The target is a Fis family transcriptional regulator from Burkholderiaceae.

Target sequence: MLLPLPAAAVRNRSLKFHACLETVRRGFGQPQHLVELASLMYITWFLQRAGYGDLPLAQFHEAEQYMELANRRGAEKGTWLLDNEGYPSFECLLTLHDQQLSAAPAHAIVSAEDELMRFIDGDSPSPLPAMPA

Starting minibinder: MEKEIEYFLKFQQNNPSLKNLIKLIFGIYKYFEEADEEDLEEAKEELEKIVSKFFGNANKKDVERFLRSFRRSRR

Here is the predicted structure of the unmutated complex.
């Protein structure tokens, strides 16, 4: 299907992710909020690989590191927060993802979601390509 | 299904990684998605037992709040 998602679906997804980041920022984060943000990060990457967006790879790796640190902190201390620099990093990803949701055809979004599921079912610790040495 | 959740919870506690967290959370969503509506309260109680075992000194209200948020994710 070559058509974009309906506007209501775009708005609902965008609201979910933006509300999720704000929940974490305000100190009410829980593990599922980090998973939503991590899922957004990887889907955004897959959509960029499909031709939607041009954010540097290093910024995806940076965001992933903030998530990994937040997960370790949560597992050890029960606080589910990003480092301060993680919030602008994810605001940038949310902005790009909003553009992707509006621009990409529905089949590309479904394909990116399928890539996320394949990553989860596979053996790799990350779907991001390695940074050049 | 409860065994899968215990498995991922144990790995996340002992060797936290973002992928392990994702597997745990998706497993919990799937567990609630597959539960019949009349079984939801029992499913919640079973997960509370499992999660409480691995949250350490978690407050019961914190565990209940955590699990309650998953019910909002069901359609």
């Amino acid at each position: 299907m070559l058509l974009p998602l309906p506007a209501a679906a775009v708005r609902n997804r965008s609201l979910k992710f933006h509300a999720c980041l704000e929940t974490v920022r305000r100190g009410f984060g829980q593990p599922q909020h980090l998973v939503e943000l991590a899922s957004l990060m990887y889907i955004t990457w897959f959509l960029q690989r499909a031709g939607y967006g041009d954010l540097p790879l290093a910024q995806f790796h940076e965001a992933e590191q903030y998530m990994e640190l937040a997960n370790r902190r949560g597992a050890e201390k029960g606080t589910w927060l990003l480092d301060n620099e993680g919030y602008p990093s994810f605001e940038c990803l949310l902005t790009l993802h909003d553009q992707q949701l509006s621009a990409a055809p529905a089949h590309a979004i479904v394909s990116a979601e399928d890539e996320l599921m394949r990553f989860i079912d596979g053996d790799s610790p990350s779907p991001l390509p390695a940074m050049p040495a | 299904m409860e065994k899968e959740i215990e498995y991922f919870l144990k790995f996340q506690q002992n060797n936290p990684s973002l992928k392990n967290l994702i597997k745990l959370i998706f497993g919990i969503y799937k567990y609630f998605e597959e539960a019949d509506e009349e079984d939801l309260e029992e499913a919640k109680e079973e997960l509370e037992k499992i999660v409480s075992k691995f949250f350490g000194n978690a407050n019961k209200k914190d565990v209940e709040r955590f699990l309650r948020s998953f019910r909002r994710s069901r359609r």

Every structure and binding outcome here is a computer prediction, not a measurement.

What does L18W do to the starting design, our initial baseline? Leu18, in the binder's second helix, rests against the target's Ala38, Tyr42, Met67 and Glu68, and its backbone hydrogen-bonds to Glu68.

Prediction: The mutation is predicted to weaken binding greatly. The mutant cannot be placed on the target with confidence, so its contacts are unknown. Tryptophan may simply be too large for a space that accommodates leucine.

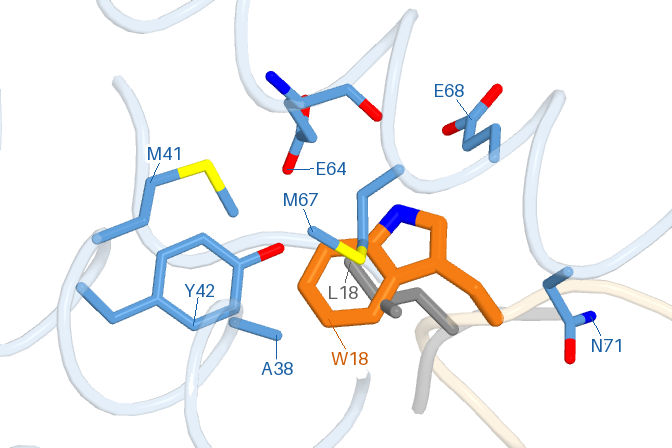
L18W near target Ala38, Tyr42, Met67 and Glu68, with the old side chain gray, the new one orange and target residues blue. Here and below, any dashes link polar atoms that lie close in one sampled model; the text goes by what most predictions agree on, which may be fewer bonds.

What about reversing a charge with K19E? The binder's Lys19, also in helix 2, lies against target Phe119 and Ile120 and hydrogen-bonds to the backbone of Phe119, Gly122 and Ser124.

Prediction: Computed binding is about the same, and the baseline stays. Glu19 gives up those contacts and touches target Pro125, while the binder's Lys23 picks up a hydrogen bond to the Gly122 backbone. That nearby lysine may be compensating.

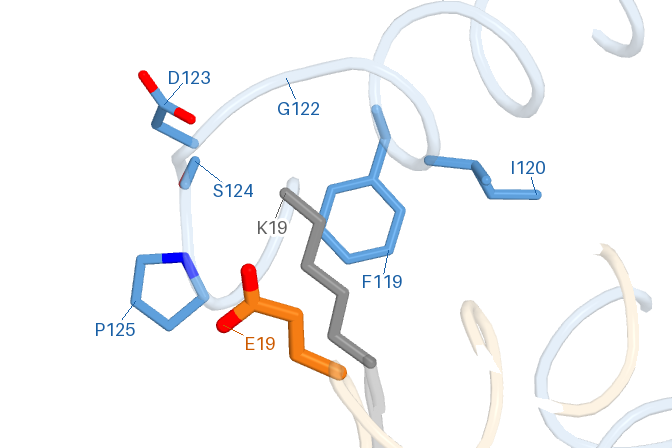
K19E beside target Phe119, Ile120 and Gly122 through Pro125.

How does F26L fare? Phe26, further along binder helix 2, covers a hydrophobic patch made of target Val35, Leu116, Met117 and Ile120.

Prediction: This is a predicted loss. Leu26 reaches only Met117, which suggests that being hydrophobic is not enough here: the side chain also has to span the patch.

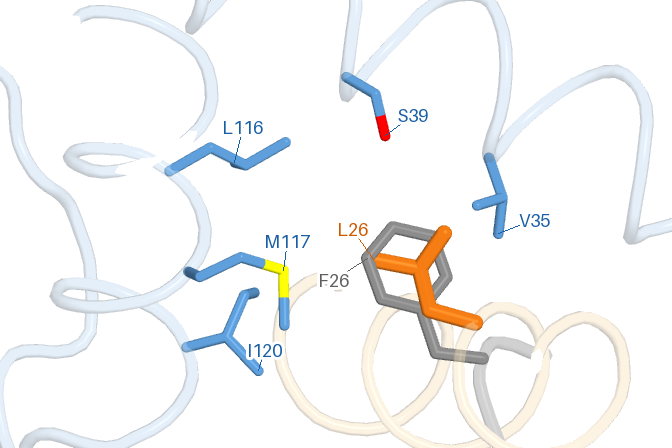
F26L with target Val35, Leu116, Met117 and Ile120.

Does E64R make a difference? The binder's Glu64 sits in helix 4 and has no lasting contact with the target.

Prediction: The modelled interaction is essentially unchanged, and the mutation is not kept. Arg64 does not engage the target either, which probably explains why the charge reversal matters so little.

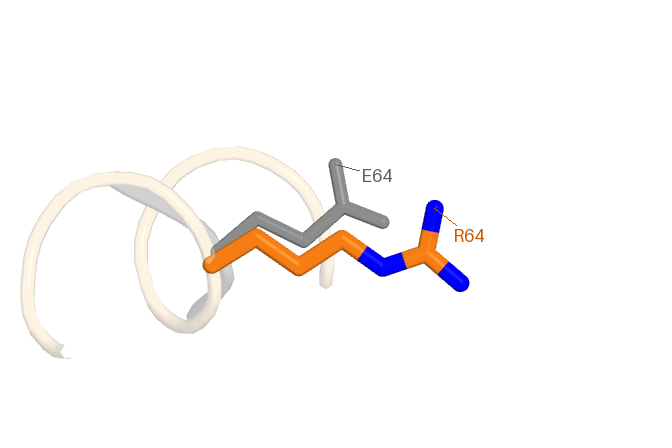
E64R, with no target residue close enough to draw.

What happens with L18F? This puts a phenyl ring where the binder's Leu18 nestles among target Ala38, Tyr42, Met67 and Glu68.

Prediction: The mutant is inferior by the score, though less severely than the tryptophan version. Again no reliable bound structure emerges. Both aromatic results are consistent with a site that has limited room for a rigid ring.

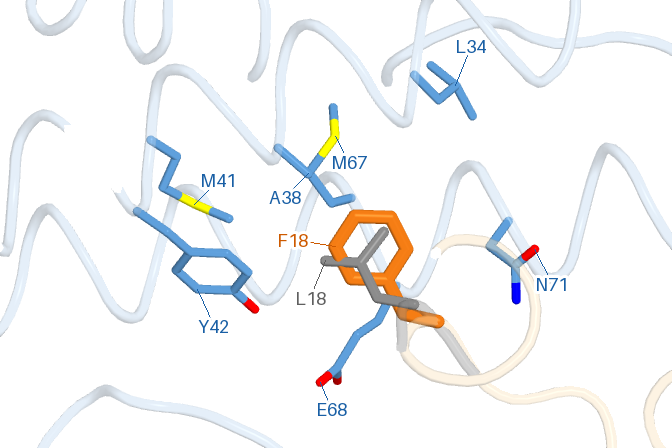
L18F among target Ala38, Met41, Tyr42, Met67 and Glu68.

What does Q12F change? Gln12, in binder helix 1, hydrogen-bonds to target Asn71.

Prediction: Predicted binding stays about level, so Gln12 remains. Phe12 leans on target Asn71 and Ala75, and the backbone of binder Pro16 gains a hydrogen bond to Asn71, while binder Leu18 loses touch with target Tyr42. The gains and losses appear to cancel.

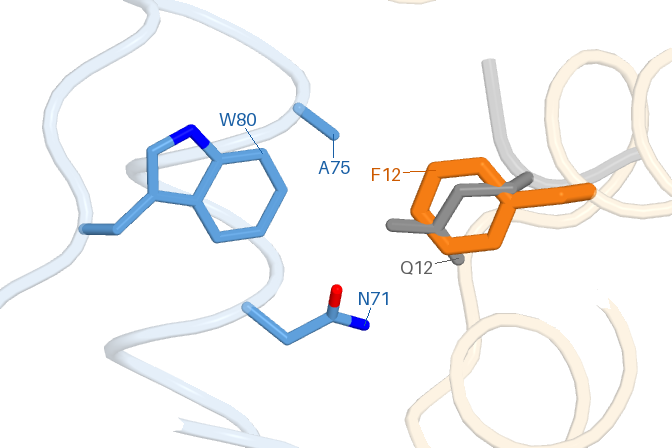
Q12F beside target Asn71, Ala75 and Trp80.

How does K19R compare? It retains the positive charge of binder Lys19, which touches target Phe119 and Ile120 and bonds to the backbone of Phe119, Gly122 and Ser124.

Prediction: K19R is predicted to strengthen binding and becomes the baseline. Arg19 keeps the bonds to Gly122 and Ser124 and lies along Phe119, Ile120, Gly122 and Asp123. Elsewhere, binder Phe54 meets target Pro31 and Trp80, although binder Leu18 loses its Ala38 contact and Glu68 bond. Since glutamate does about as well as lysine, arginine's reach and broad guanidinium group are a likelier explanation than charge.

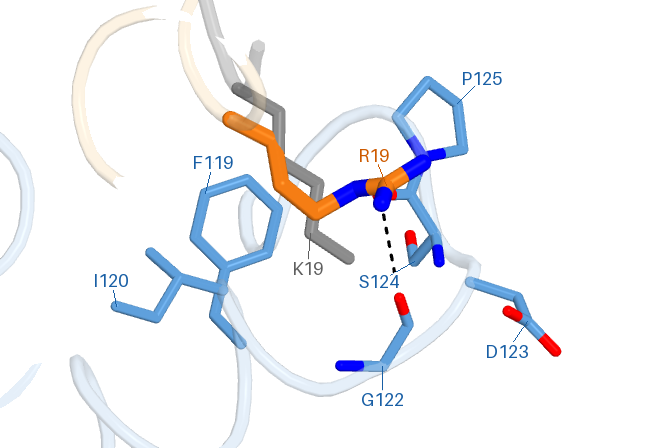
K19R with target Phe119, Ile120, Gly122, Asp123 and Ser124.

With Arg19 in place, what does S69D do? Ser69, in binder helix 4, hydrogen-bonds to target Gln32.

Prediction: The change is computed to be unfavorable. Asp69 finds no stable partner, and contacts of binder Phe54 with target Trp80 and binder Phe66 with target Pro31 disappear. Serine's hydroxyl can donate a hydrogen bond where a charged aspartate side chain cannot, which may matter to Gln32.

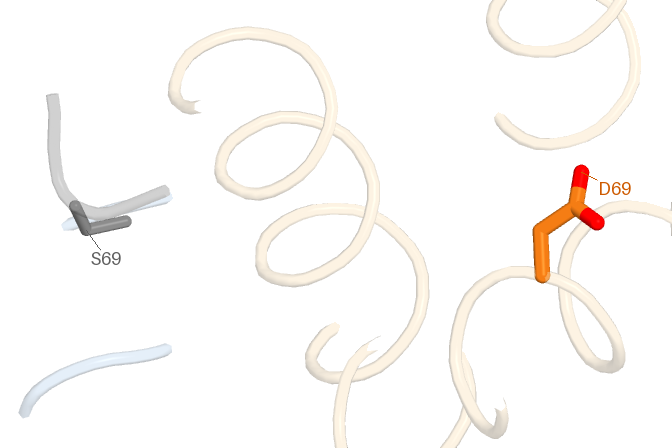
S69D, with the old binder laid onto the new pose and no target residue near enough to draw.

What is the effect of S17K? Ser17 lies in the binder loop before helix 2 and hydrogen-bonds through its backbone to target Asn71.

Prediction: The modelled interaction gets much weaker. Lys17 keeps the backbone bond but brings its positive charge close to target Arg72. Neighboring contacts shuffle, with binder Pro16 leaving Arg72 and Ala75 and bonding to Asn71. Charge repulsion may contribute, as may a disturbed loop.

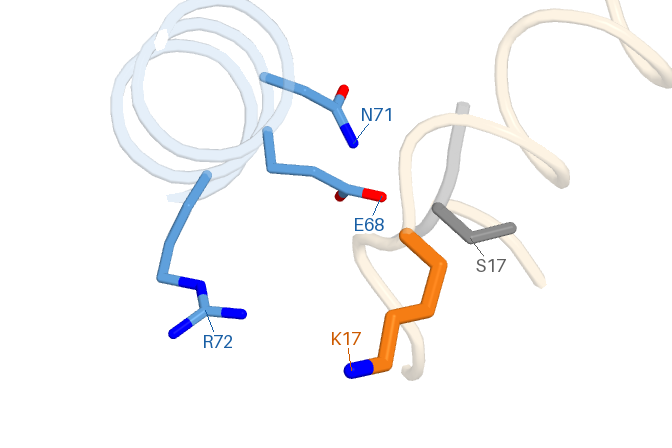
S17K near target Glu68, Asn71 and Arg72.

How does the design respond to F55A? Phe55, in binder helix 3, rests against target Pro31.

Prediction: The result is a large predicted loss. Ala55 no longer holds on to the target, and binder Pro16, Leu18 and Leu21 lose contact with target Arg72, Tyr42 and Trp80, respectively. Such scattered effects suggest that the ring also helps support the binder's shape.

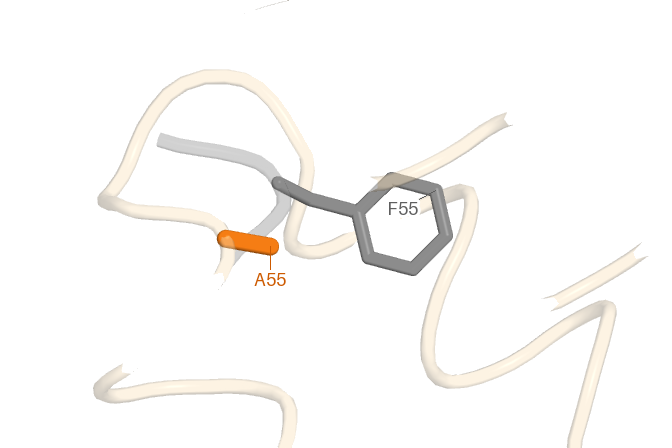
F55A, with the old binder overlaid on the new pose and no target residue in drawing range.

What comes of exchanging rings with F70H? Phe70, in binder helix 4, lies against target Gln32.

Prediction: Binding is predicted to weaken. His70 only grazes target Glu36, and binder Phe54 comes away from target Pro31 and Trp80. The smaller, more polar ring may support this side of the interface less well.

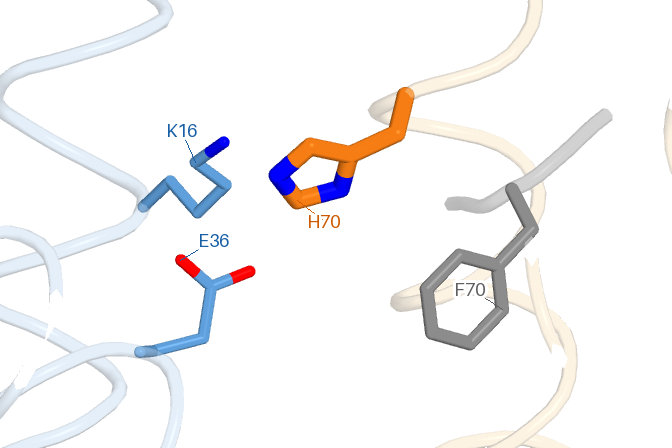
F70H near target Lys16 and Glu36, with the old binder laid onto the new pose.

What does F26L do on the Arg19 baseline? The binder ring being replaced still spans target Val35, Leu116, Met117 and Ile120.

Prediction: This time the mutant is far inferior by the score. Leu26 again touches only Met117, and binder Ile25 and Phe54 both lose target Pro31. Seeing a loss in both backgrounds supports the idea that this patch needs a broad side chain.

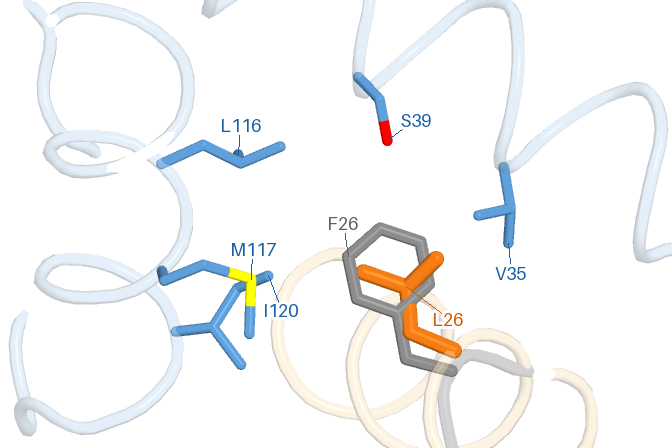
F26L beside target Val35, Ser39, Leu116, Met117 and Ile120.

What about a larger ring, F66W? Phe66, in binder helix 4, sits against target Pro31 and Gln32.

Prediction: The swap is computed to be unfavorable. Trp66 touches target Gln30 and Pro31 and hydrogen-bonds to Gln32, but binder Phe54 loses Pro31 and Trp80. The extra bulk may gain a local bond at the expense of neighboring packing.

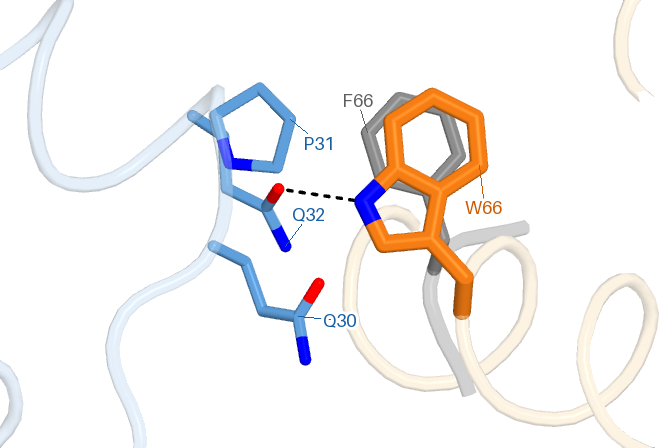
F66W with target Gln30, Pro31 and Gln32.

How does P16M play out? Pro16, in the binder loop before helix 2, contacts target Arg72 and Ala75.

Prediction: The modelled interaction gets weaker. Met16 trades that packing for a backbone bond to target Asn71, while binder Gln12, Ser17 and Leu21 all lose their contacts with Asn71. Proline's rigidity probably helps hold these residues in position.

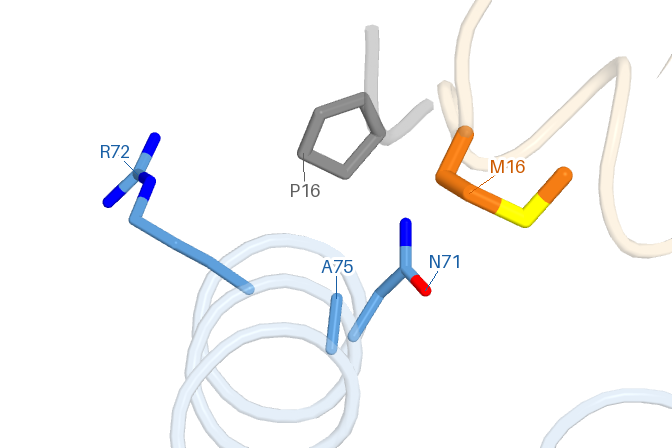
P16M near target Asn71, Arg72 and Ala75.

What follows from Y29R? Tyr29, in binder helix 2, only brushes target Gln32 and Glu36.

Prediction: This is a large predicted gain, and Y29R joins K19R in the baseline. Arg29 forms a salt bridge with Glu36, and binder Arg65 gains a hydrogen bond to the backbone of target Phe28. The likely reason is that a marginal contact becomes a pairing of opposite charges.

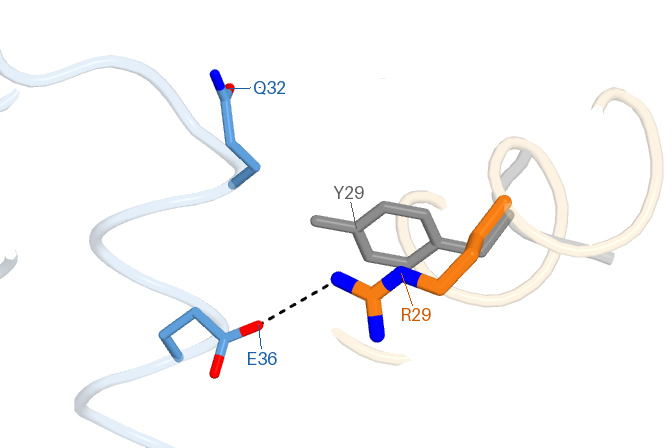
Y29R with target Gln32 and Glu36.

How does S17K behave with Arg29 present? The binder's Ser17 still makes its backbone bond to target Asn71.

Prediction: Once more, binding is predicted to weaken sharply. Lys17 retains the bond, while binder Gln13 loses a hydrogen bond to the backbone of target Ala75 and the contacts of binder Leu18 and Arg19 rearrange. No close approach to target Arg72 appears this time, so repulsion alone is an incomplete account, and the contacts do not clearly explain the loss.

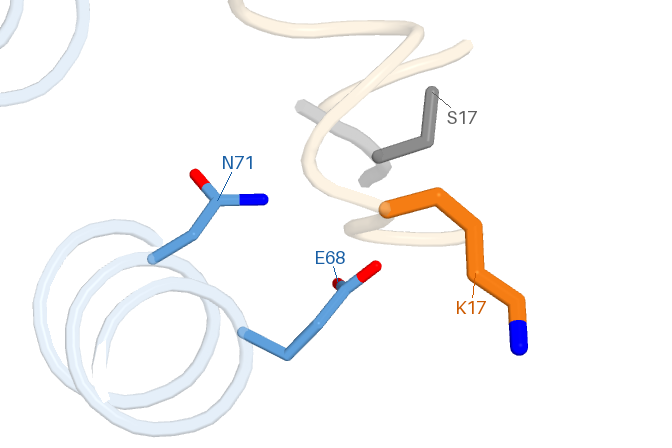
S17K beside target Glu68 and Asn71.

What does a polar side chain do in L21N? Leu21, in binder helix 2, fits against target Val35, Asn71 and Trp80.

Prediction: The mutation is computed to be strongly unfavorable. Asn21 hydrogen-bonds to Asn71 but gives up leucine's packing, and binder Gln12 loses its own Asn71 bond. The new polar contact seems a poor exchange for covering Val35 and Trp80.

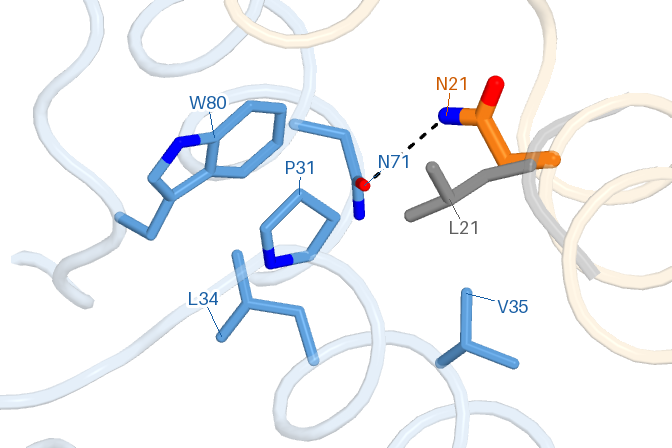
L21N among target Pro31, Leu34, Val35, Asn71 and Trp80.

Does N57G matter? Asn57 sits in the loop between binder helices 3 and 4 and makes no persistent contact with the target.

Prediction: The mutant is superior by the score and becomes the baseline. Gly57 does not engage the target either, but binder Phe55 now reaches target Trp80, and the backbone of binder Phe66 bonds to target Gln30. The bond from binder Gln13 to target Ala75 is lost. The benefit looks indirect: glycine permits backbone angles that may let the flanking helices settle more snugly.

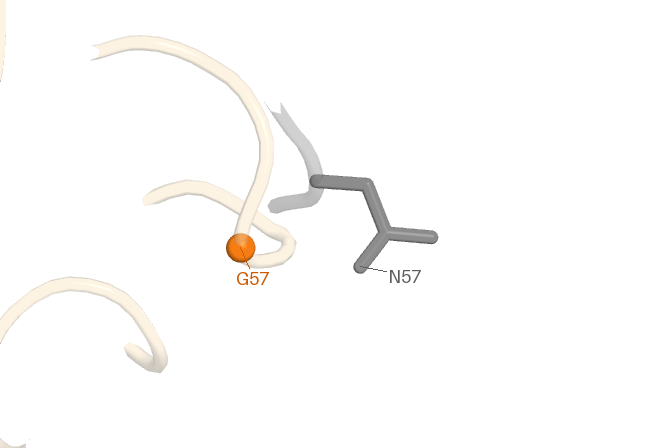
N57G, with no target residue close enough to show.

What happens on going back to lysine with R19K? The binder's Arg19 lies along target Phe119, Ile120, Gly122 and Asp123 and bonds to the backbone of Gly122 and Ser124.

Prediction: The reversal is a predicted loss, so Arg19 stays. Lys19 recovers its original backbone bonds but lacks the packing against Gly122 and Asp123. Binder Phe26 also loses target Leu116, and binder Phe55 loses target Trp80. This again points to arginine's shape as the useful feature.

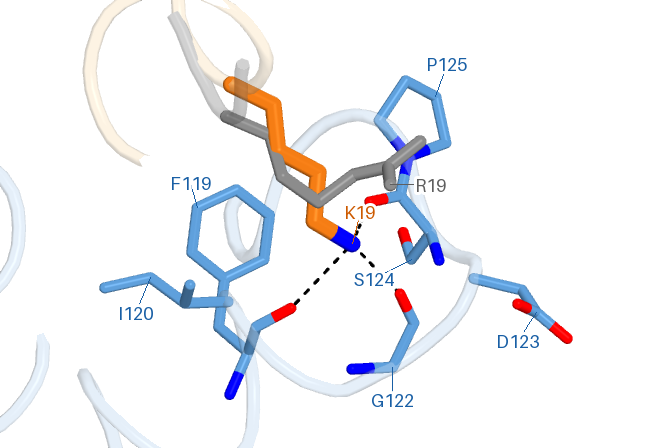
R19K beside target Phe119, Ile120, Gly122, Asp123 and Ser124.

The best design overall is K19R+Y29R+N57G. It has a confidently modelled interface and is predicted to bind much more strongly than the starting design.

Final sequence: MEKEIEYFLKFQQNNPSLRNLIKLIFGIRKYFEEADEEDLEEAKEELEKIVSKFFGGANKKDVERFLRSFRRSRR

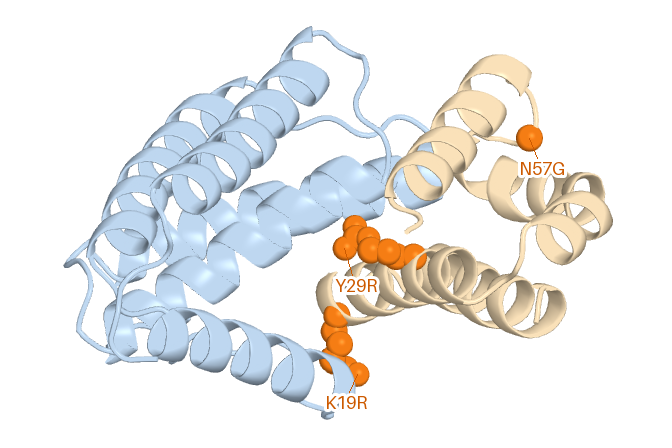
The final complex, with the target pale blue, the binder pale orange and the side chains that differ from the start as orange spheres.

So what does this target want from a binder? The predictions favor a hydrophobic face on helix 2 with carefully sized side chains. That means leucine at binder position 18 against target Met67 and Glu68, leucine at 21 against Val35 and Trp80, and phenylalanine at 26 across Val35, Leu116, Met117 and Ile120. Binder Ile22 and Ile25 complete this face, though neither is tested by mutation. Arginines are favored on either side, at binder position 19 to follow the target loop from Gly122 to Ser124, and at 29 to pair with target Glu36.

Around that helix, the predictions favor keeping binder Phe55 and Phe66 against target Pro31, Ser69 bonded to target Gln32, and Pro16 and Ser17 in the loop beside target Asn71. They also prefer glycine to asparagine at binder position 57, away from the interface. They disfavor aromatic rings at binder position 18, lysine at 17, methionine at 16, aspartate at 69, tryptophan at 66, and the smaller or more polar replacements tried at 21, 26, 55 and 70. As L21N and F66W suggest, a new hydrogen bond need not improve predicted binding when existing packing is lost along the way.